Substitutions in an antibody Fv against a Kocuria BON domain-containing protein

The target is a BON domain-containing protein from Kocuria, possibly a single domain of it: MTVITRTARPTATPVRDDVLRSLSARGIAVSSADVLSEGREWSVVVSGRPAALTETEVRIAVWNTVLNHTAVHGLPEPVDGVRIRLDG

The starting Fv, numbered sequentially along each chain, is: VH: EVQLVESGGGLVQPGGSLRLSCATSGFTFSNYWMSWVRQAPGKGLVWIGEVNPDGSKTNYTPSLKDQFTISRDNAKNTLYLQMNSLRAEDTAVYYCTRDPIPETPSSSDYTEYWGQGTLVTVSS VL: DIQMTQSPSSLSASVGDRVTITCRASQDVLKFLNWYQQKPGKAPKLLIYYAKKLESGVPSRFSGSGSGTDFTFTISSLQPEDIATYYCQQDLSYPYTFGQGTKLEIK

Structure prediction before any mutation:
């Protein structure tokens, strides 16, 4: 068991792919994204960002991107966990 | 079982230096961000800083970064805090912590862990 | 640095009471707000993260709410073992700052 609800197995979702694509378009590289609880809990490791963005701006960008795409995909539960590590 | 054990605290004179250790076991140390937090007697918690899994990146509370250095030795499963130019206000219990989120996915629980703390006393 | 201000600094309540502690951030921290419990002589323990999410094994009488700058921590029915100091912490922006703490005593 790799990842579950904080401890659940990883799954690939269309929401995750959309989030990563959107962040990449802004120059934010993601090395890992764990998407749990049917999209309600996220764990994101950022590996690169534009020099113009501060670490706080990156965290906000990731958070907003997750919220926007989960809403676009019509997920039935609100996002109730986003954790972001800035390794780049 | 996850364990974090701080050591190296004790009495030190103002202006002195001290290195704290946090020995870890029960998890893949090299997969986790680690941090230090301190608490002066009867006072609140102060985040000191953190180090990423491979030790290449550190982040600090700005007022402390010139005085403290966080490092890790993944071969020994040990986190370190080097403290220099110590002053009375640095008297505190020093805790190490493990971030709940692994660098790569893990079958372990995603839980934050704290050590018991080690007391540093800087007598004026 | 983002300043975290807790209210009250201390309070005394009876077993069974509803207890409410507030935390105000000096800047918008979105939902990146944690609550810790520290019992006398022990290390802190994370109870709540992401403003409202209970850590595993935490009793359901504990809850959190809020976003932005104003956050609330609630114990719905105070138990004797809840004697502790409670801290909020933001983890949006380095450095990850804590509130000054709220000491909770049982009458």
């Amino acid at each position: 068991m790799t990842v579950i609800t904080r401890t659940a197995r990883p799954t690939a979702t269309p929401v995750r792919d959309d989030v990563l694509r959107s962040l990449s378009a802004r120059g934010i590289a993601v090395s890992s994204a764990d998407v749990l609880s049917e999209g309600r809990e996220w764990s994101v490791v950022v590996s690169g960002r534009p020099a113009a963005l501060t670490e706080t701006e990156v965290r906000i960008a990731v958070w907003n991107t997750v919220l926007n795409h989960t809403a676009v995909h019509g997920l039935p539960e609100p996002v109730d966990g986003v954790r972001i590590r800035l390794d780049g | 079982e996850v364990q974090l054990v701080e050591s190296g605290g004790g009495l030190v004179q103002p202006g002195g230096s001290l290195r704290l250790s946090c020995a870890t076991s029960g998890f893949t140390f090299s997969n986790y961000w680690m941090s230090w937090v301190r608490q002066a007697p009867g006072k609140g918690l102060v985040w000191i800083g953190e180090v990423n899994p491979d030790g290449s990146k550190t982040n600090y509370t700005p007022s402390l970064k010139d005085q403290f250095t966080i490092s890790r030795d993944n071969a020994k499963n040990t986190l370190y805090l080097q403290m220099n130019s110590l002053r009375a206000e640095d008297t505190a219990v020093y805790y190490c912590t493990r971030d709940p989120i692994p660098e790569t996915p893990s079958s372990s629980d995603y839980t934050e862990y704290w050590g018991q703390g080690t007391l540093v006393t800087v007598s004026s | 640095d983002i300043q975290m201000t807790q209210s009250p600094s201390s309070l005394s309540a009876s077993v069974g009471d509803r207890v409410t502690i507030t935390c105000r951030a000096s800047q918008d921290v979105l939902k990146f707000l944690n609550w810790y419990q520290q019992k006398p002589g022990k290390a802190p323990k994370l109870l709540i993260y992401y403003a409202k999410k209970l850590e595993s094994g935490v009793p359901s009488r504990f809850s959190g709410s809020g976003s932005g700058t104003d956050f609330t921590f609630t114990i719905s029915s105070l138990q004797p073992e809840d004697i502790a100091t409670y801290y909020c912490q933001q983890d949006l922006s380095y450095p990850y700052t804590f509130g000054q703490g709220t000491k909770l005593e049982i009458k």

All structures here are computed, and the effect of each substitution is inferred from the predicted interface rather than measured.

Light L30I/E55M/L92I is expected to weaken binding greatly relative to the starting design. Light L30, in CDR-L1, rests against I60 and W63 on the target's helix, while light L92, in CDR-L3, lies against target T56 and R59. Light E55, in CDR-L2, has no stable contact. The mutant cannot be placed reliably on the target. Isoleucine branches closer to the backbone than leucine and may fit the helix poorly, but no single substitution can be blamed. The starting design remains the template, the best design so far, from which each mutant is made.

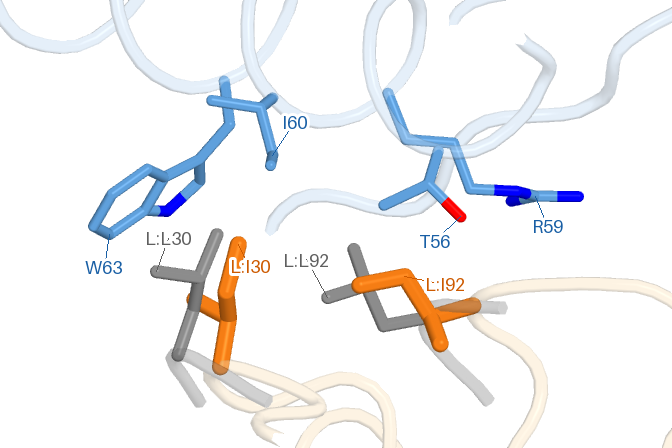
Light L92I and L30I, with old side chains in gray, new ones in orange and target T56, R59, I60 and W63 in blue. Throughout, dashed lines are the polar contacts of just the one model drawn; only those that persist from model to model count as bonds in the text.

For heavy S108G/light L30T versus the template, the predicted advantage goes to the template. Heavy S108, in CDR-H3, makes no lasting contact, and the mutant's binding position is uncertain. Threonine, smaller and more polar than leucine, may cover target I60 and W63 less well, although glycine could also loosen the heavy-chain loop.

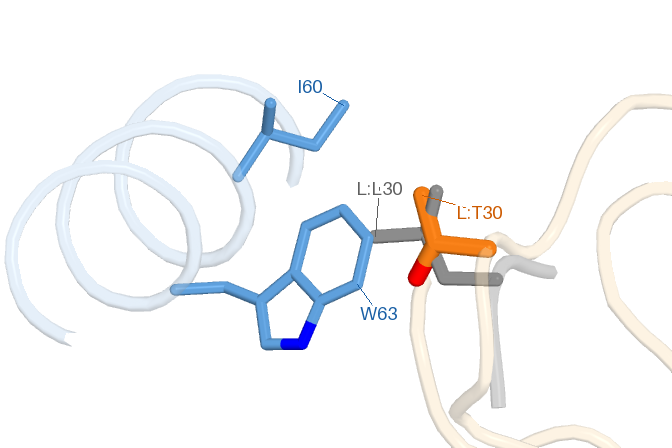
Light L30T beside target I60 and W63.

Heavy W33Y/heavy S108Q/light Y96W sharply lowers predicted affinity and is dropped. Heavy W33, in CDR-H1, spreads over target R85, L86 and D87, and light Y96, in CDR-L3, hydrogen-bonds to target R59. Shrinking one ring system and enlarging the other could disturb both sites, but the mutant has no dependable pose to confirm this.

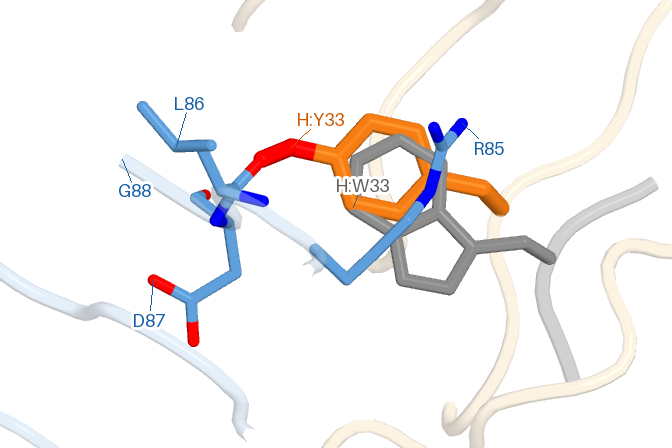
Heavy W33Y with target R85, L86, D87 and G88.

The heavy T104G/light Y49A/light S93G mutant is predicted to bind more strongly than the template, and replaces it. Heavy position 104, in CDR-H3, goes from no stable contact to grazing target D34. Light Y49, in the framework, gives up a hydrogen bond to target E41 and contact with target R83. Light S93, in CDR-L3, loses its hydrogen bond to target T56.

Elsewhere, heavy Y110 gains contact with target L36, light K53 with target D80 and light L92 with target I60, while heavy P100 leaves target R83 and light Y50 leaves target V82. Smaller side chains may let their neighbours settle better, but the credit belongs to the whole set.

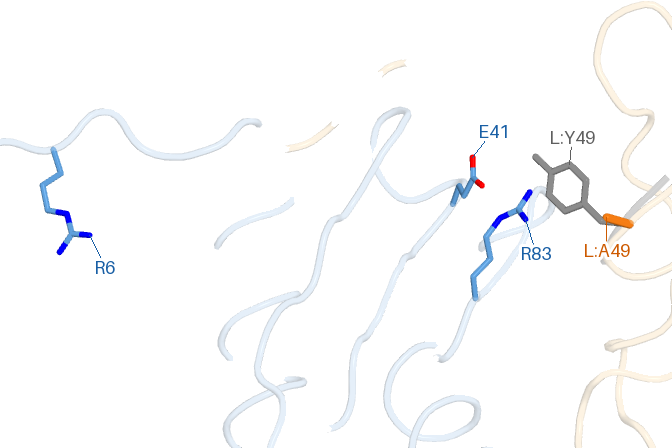
Light Y49A with target R6, E41 and R83.

Heavy G104E is expected to weaken binding, so glycine stays. The faint contact with target D34 disappears and nothing replaces it. Glutamate may be unwelcome near that acidic residue, or the loop may benefit from glycine's flexibility.

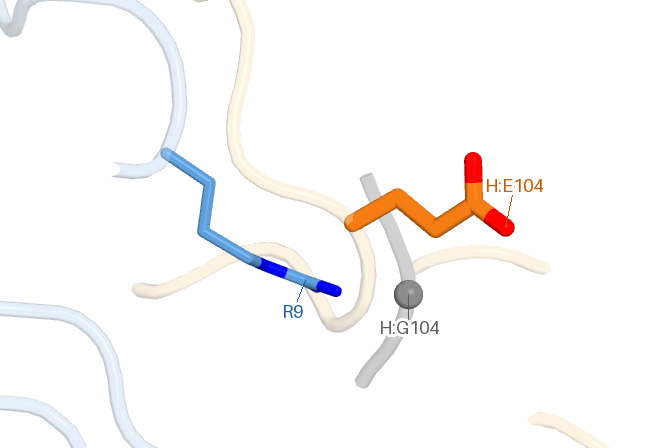
Heavy G104E with target R9.

For heavy I101F versus the template, the predicted advantage goes to the mutant, which is carried forward. The CDR-H3 isoleucine touches only target R83. Phenylalanine reaches across L36, E41, S43 and R83 on the target's strands and adds a backbone hydrogen bond to target R85. The broad ring probably covers this surface better in the current pose.

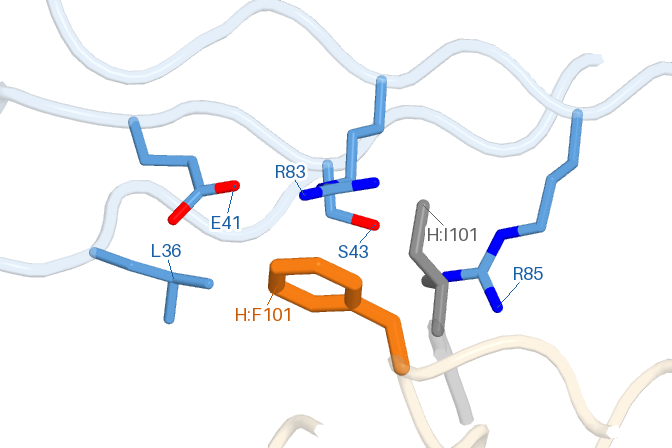
Heavy I101F with target L36, E41, S43, R83 and R85.

Heavy K57R/light E55Q lowers predicted affinity and is not kept. In CDR-H2, arginine retains lysine's contact with target D87, hydrogen-bonds to that residue's backbone and reaches target G88. Light E55 only brushes target R83, and glutamine loses even that. Removing a negative charge near an arginine might outweigh the additions; in any case, extra contacts do not guarantee a better design.

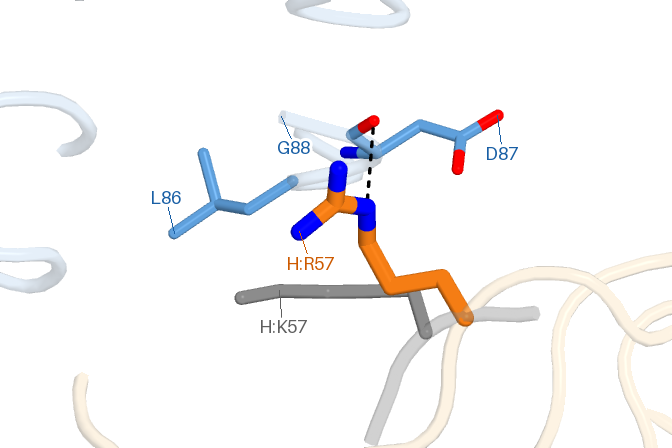
Heavy K57R with target L86, D87 and G88.

The heavy D99N/light Y50Q/light D91S mutant is predicted to bind far more weakly than the template. Heavy D99, in CDR-H3, forms a salt bridge with target R85. Light Y50, in CDR-L2, hydrogen-bonds to target W63 and lies along the target loop at V79, D80 and G81. Light D91, in CDR-L3, skims target R59. No reliable pose emerges, plausibly because the acidic charges and the aromatic ring go together.

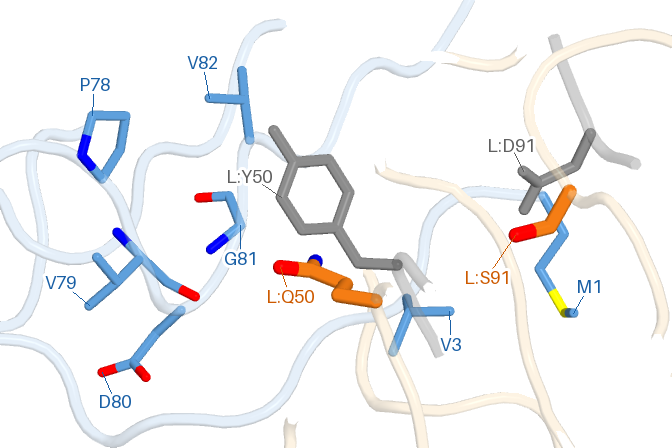
Light Y50Q and D91S with target residues including V79, D80, G81 and V82.

Light K53N is expected to weaken binding greatly, and the template stands. This CDR-L2 lysine rests against target D80, and with asparagine the complex becomes uncertain. As the substitution is made alone, it suggests that lysine's reach, positive charge or both matter beside the aspartate.

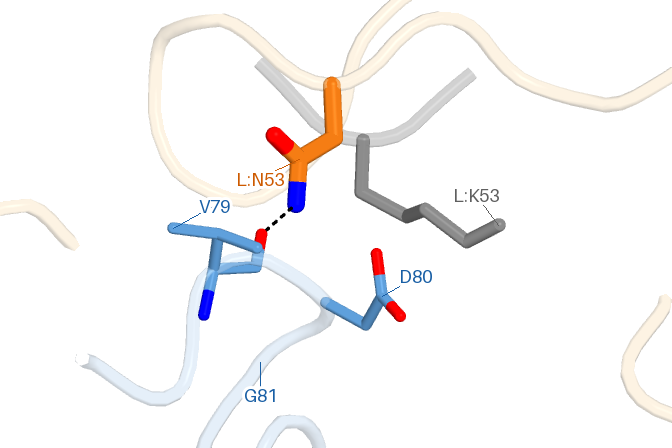
Light K53N with target V79, D80 and G81.

For heavy D99W versus the template, the template has a large predicted advantage. Tryptophan presses against target R83 and R85, but the salt bridge to the latter is gone and the pose shifts. Bulk seems a poor substitute for charge here, which also fits the earlier mutant containing heavy D99N.

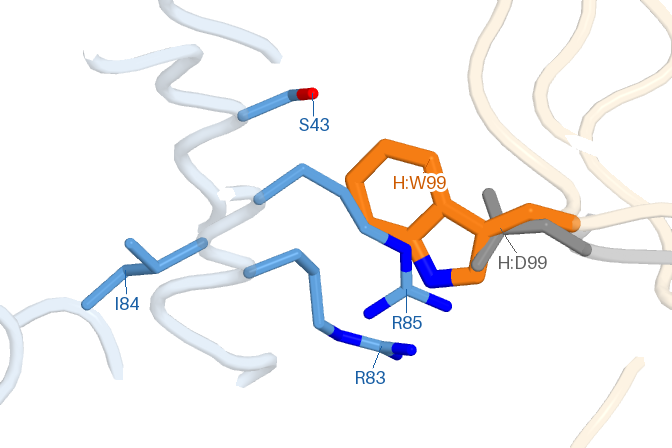
Heavy D99W with target S43, R83, I84 and R85.

Light K31L greatly reduces predicted affinity and is discarded. The CDR-L1 lysine forms a salt bridge with target E77, whereas leucine merely grazes target W63. Salt bridges appear elsewhere, from heavy E50 to target R85 and from heavy D99 to target R83, but apparently cannot make up for the lost pair.

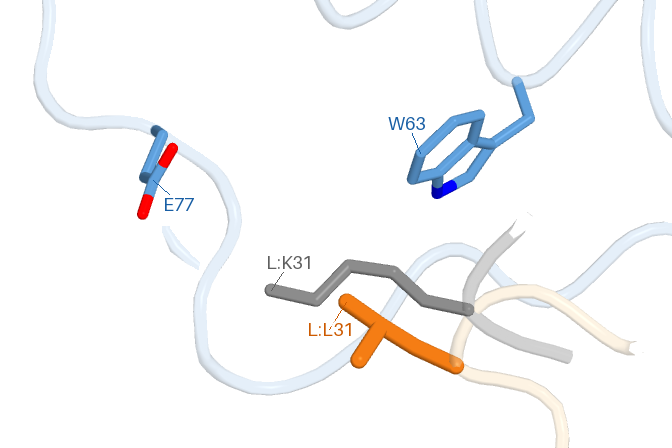
Light K31L with target W63 and E77.

The heavy N31R/Y110N mutant is predicted to bind about as strongly as the template, which is retained. Neither position, in CDR-H1 and CDR-H3 respectively, holds the target before or after. Heavy F101 loses contact with target E41, and heavy E103 with target V45, at little apparent cost.

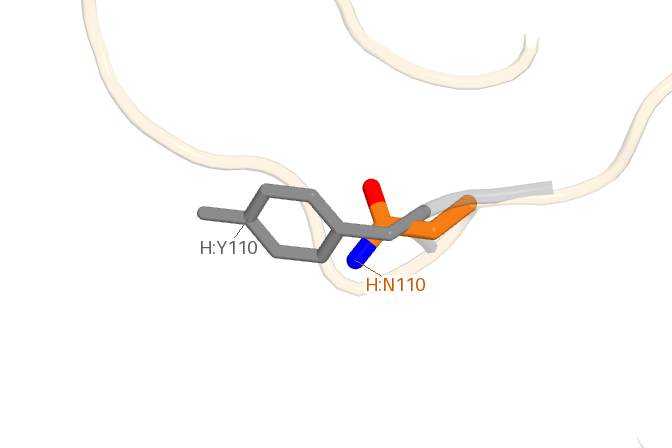
Heavy Y110N, with no target residue close enough to draw.

Heavy F101R/light Y96F is expected to improve binding, and becomes the template. Arginine keeps none of heavy F101's contacts, and light F96 still leans on target R59 but cannot offer tyrosine's hydrogen bond. The pose shifts, however. Heavy P100 now meets target R83 and makes a backbone hydrogen bond to target R85, while heavy P102 reaches target L36. Heavy E103 leaves target V45 and the like charge of target D87.

The flanking prolines thus seem to take over much of the phenylalanine's role. Which substitution drives the gain is unresolved.

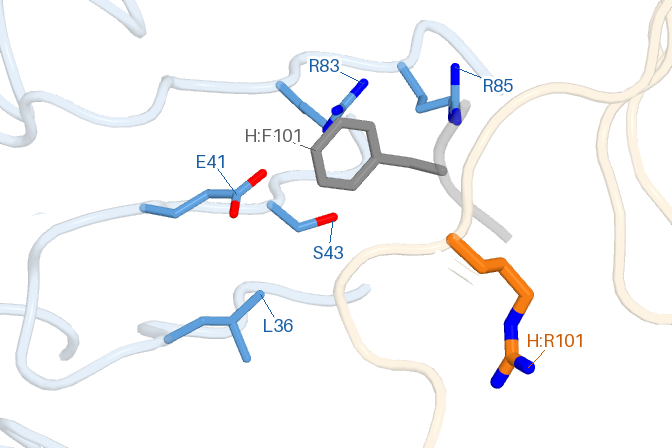
Heavy F101R with target L36, E41, S43, R83 and R85.

For heavy S108Y versus the template, the prediction strongly favors the template. Neither side chain engages the target steadily, yet the pose moves. Heavy P100 loses its backbone hydrogen bond to target R85, and heavy P102 comes away from target E41 and R83. The bulky ring may act indirectly by reshaping CDR-H3.

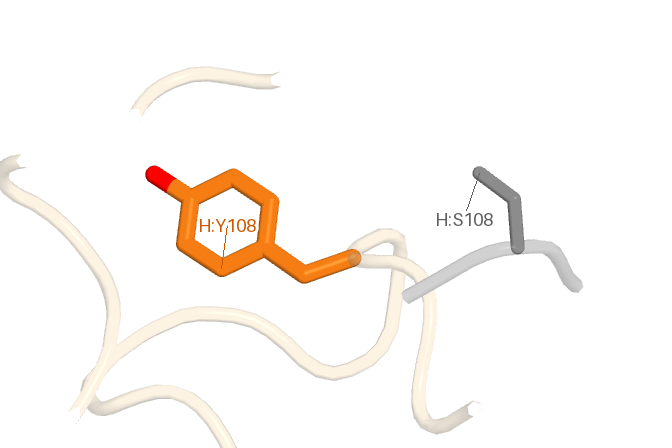
Heavy S108Y, with the old binder laid onto the new pose and no target residue close enough to draw.

Heavy S107L/light Y50R steeply lowers predicted affinity and is dropped. Heavy S107, in CDR-H3, has no stable contact, whereas light Y50 spans target W63 and the loop from V79 to G81. The mutant has no trustworthy pose. Arginine may fail to replace the ring despite the nearby target D80, though the leucine could contribute too.

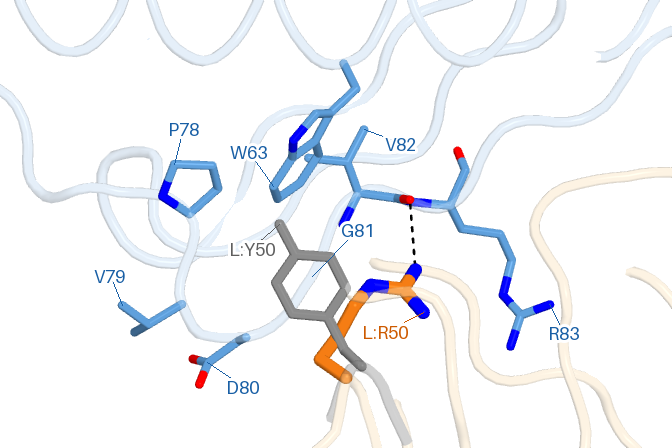
Light Y50R with target residues including W63, V79, D80 and G81.

The best design overall carries heavy I101R/T104G and light Y49A/S93G/Y96F. It has a confidently modelled interface and is predicted to bind far better than the starting Fv.

Its sequence is: VH: EVQLVESGGGLVQPGGSLRLSCATSGFTFSNYWMSWVRQAPGKGLVWIGEVNPDGSKTNYTPSLKDQFTISRDNAKNTLYLQMNSLRAEDTAVYYCTRDPRPEGPSSSDYTEYWGQGTLVTVSS VL: DIQMTQSPSSLSASVGDRVTITCRASQDVLKFLNWYQQKPGKAPKLLIAYAKKLESGVPSRFSGSGSGTDFTFTISSLQPEDIATYYCQQDLGYPFTFGQGTKLEIK

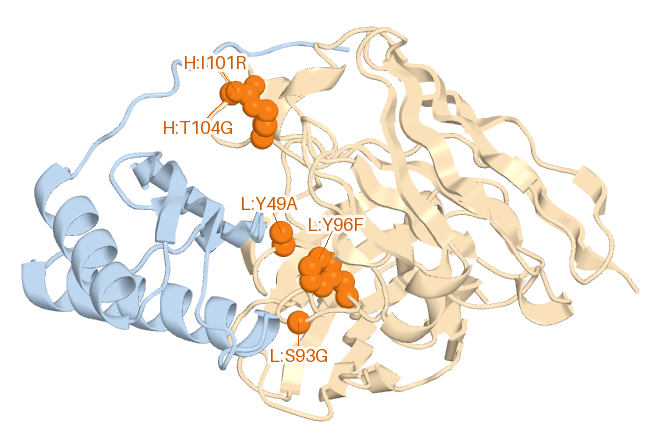
The final complex, with the target in pale blue, the binder in pale orange and side chains that differ from the start as orange spheres.

Against this target, the predictions most clearly favor matched charges: an acidic side chain at heavy 99 for target R85, and lysines at light 31 and 53 for target E77 and D80. Each is supported by a single substitution.

They also favor keeping light L30 and L92 against the target helix, light Y50 between target W63 and the D80 loop, and heavy W33 over target R85 and D87, although these are changed only in combinations. The target's strands appear to need cover from CDR-H3, either by phenylalanine at heavy 101 or by its flanking prolines when heavy R101 accompanies light F96. Small residues at heavy 104, light 49 and light 93 are favored as a group.

The predictions argue against neutralizing the matched charges, placing glutamate at heavy 104 or adding a bulky ring at heavy 108, where even a side chain that makes no stable contact can disturb the interface.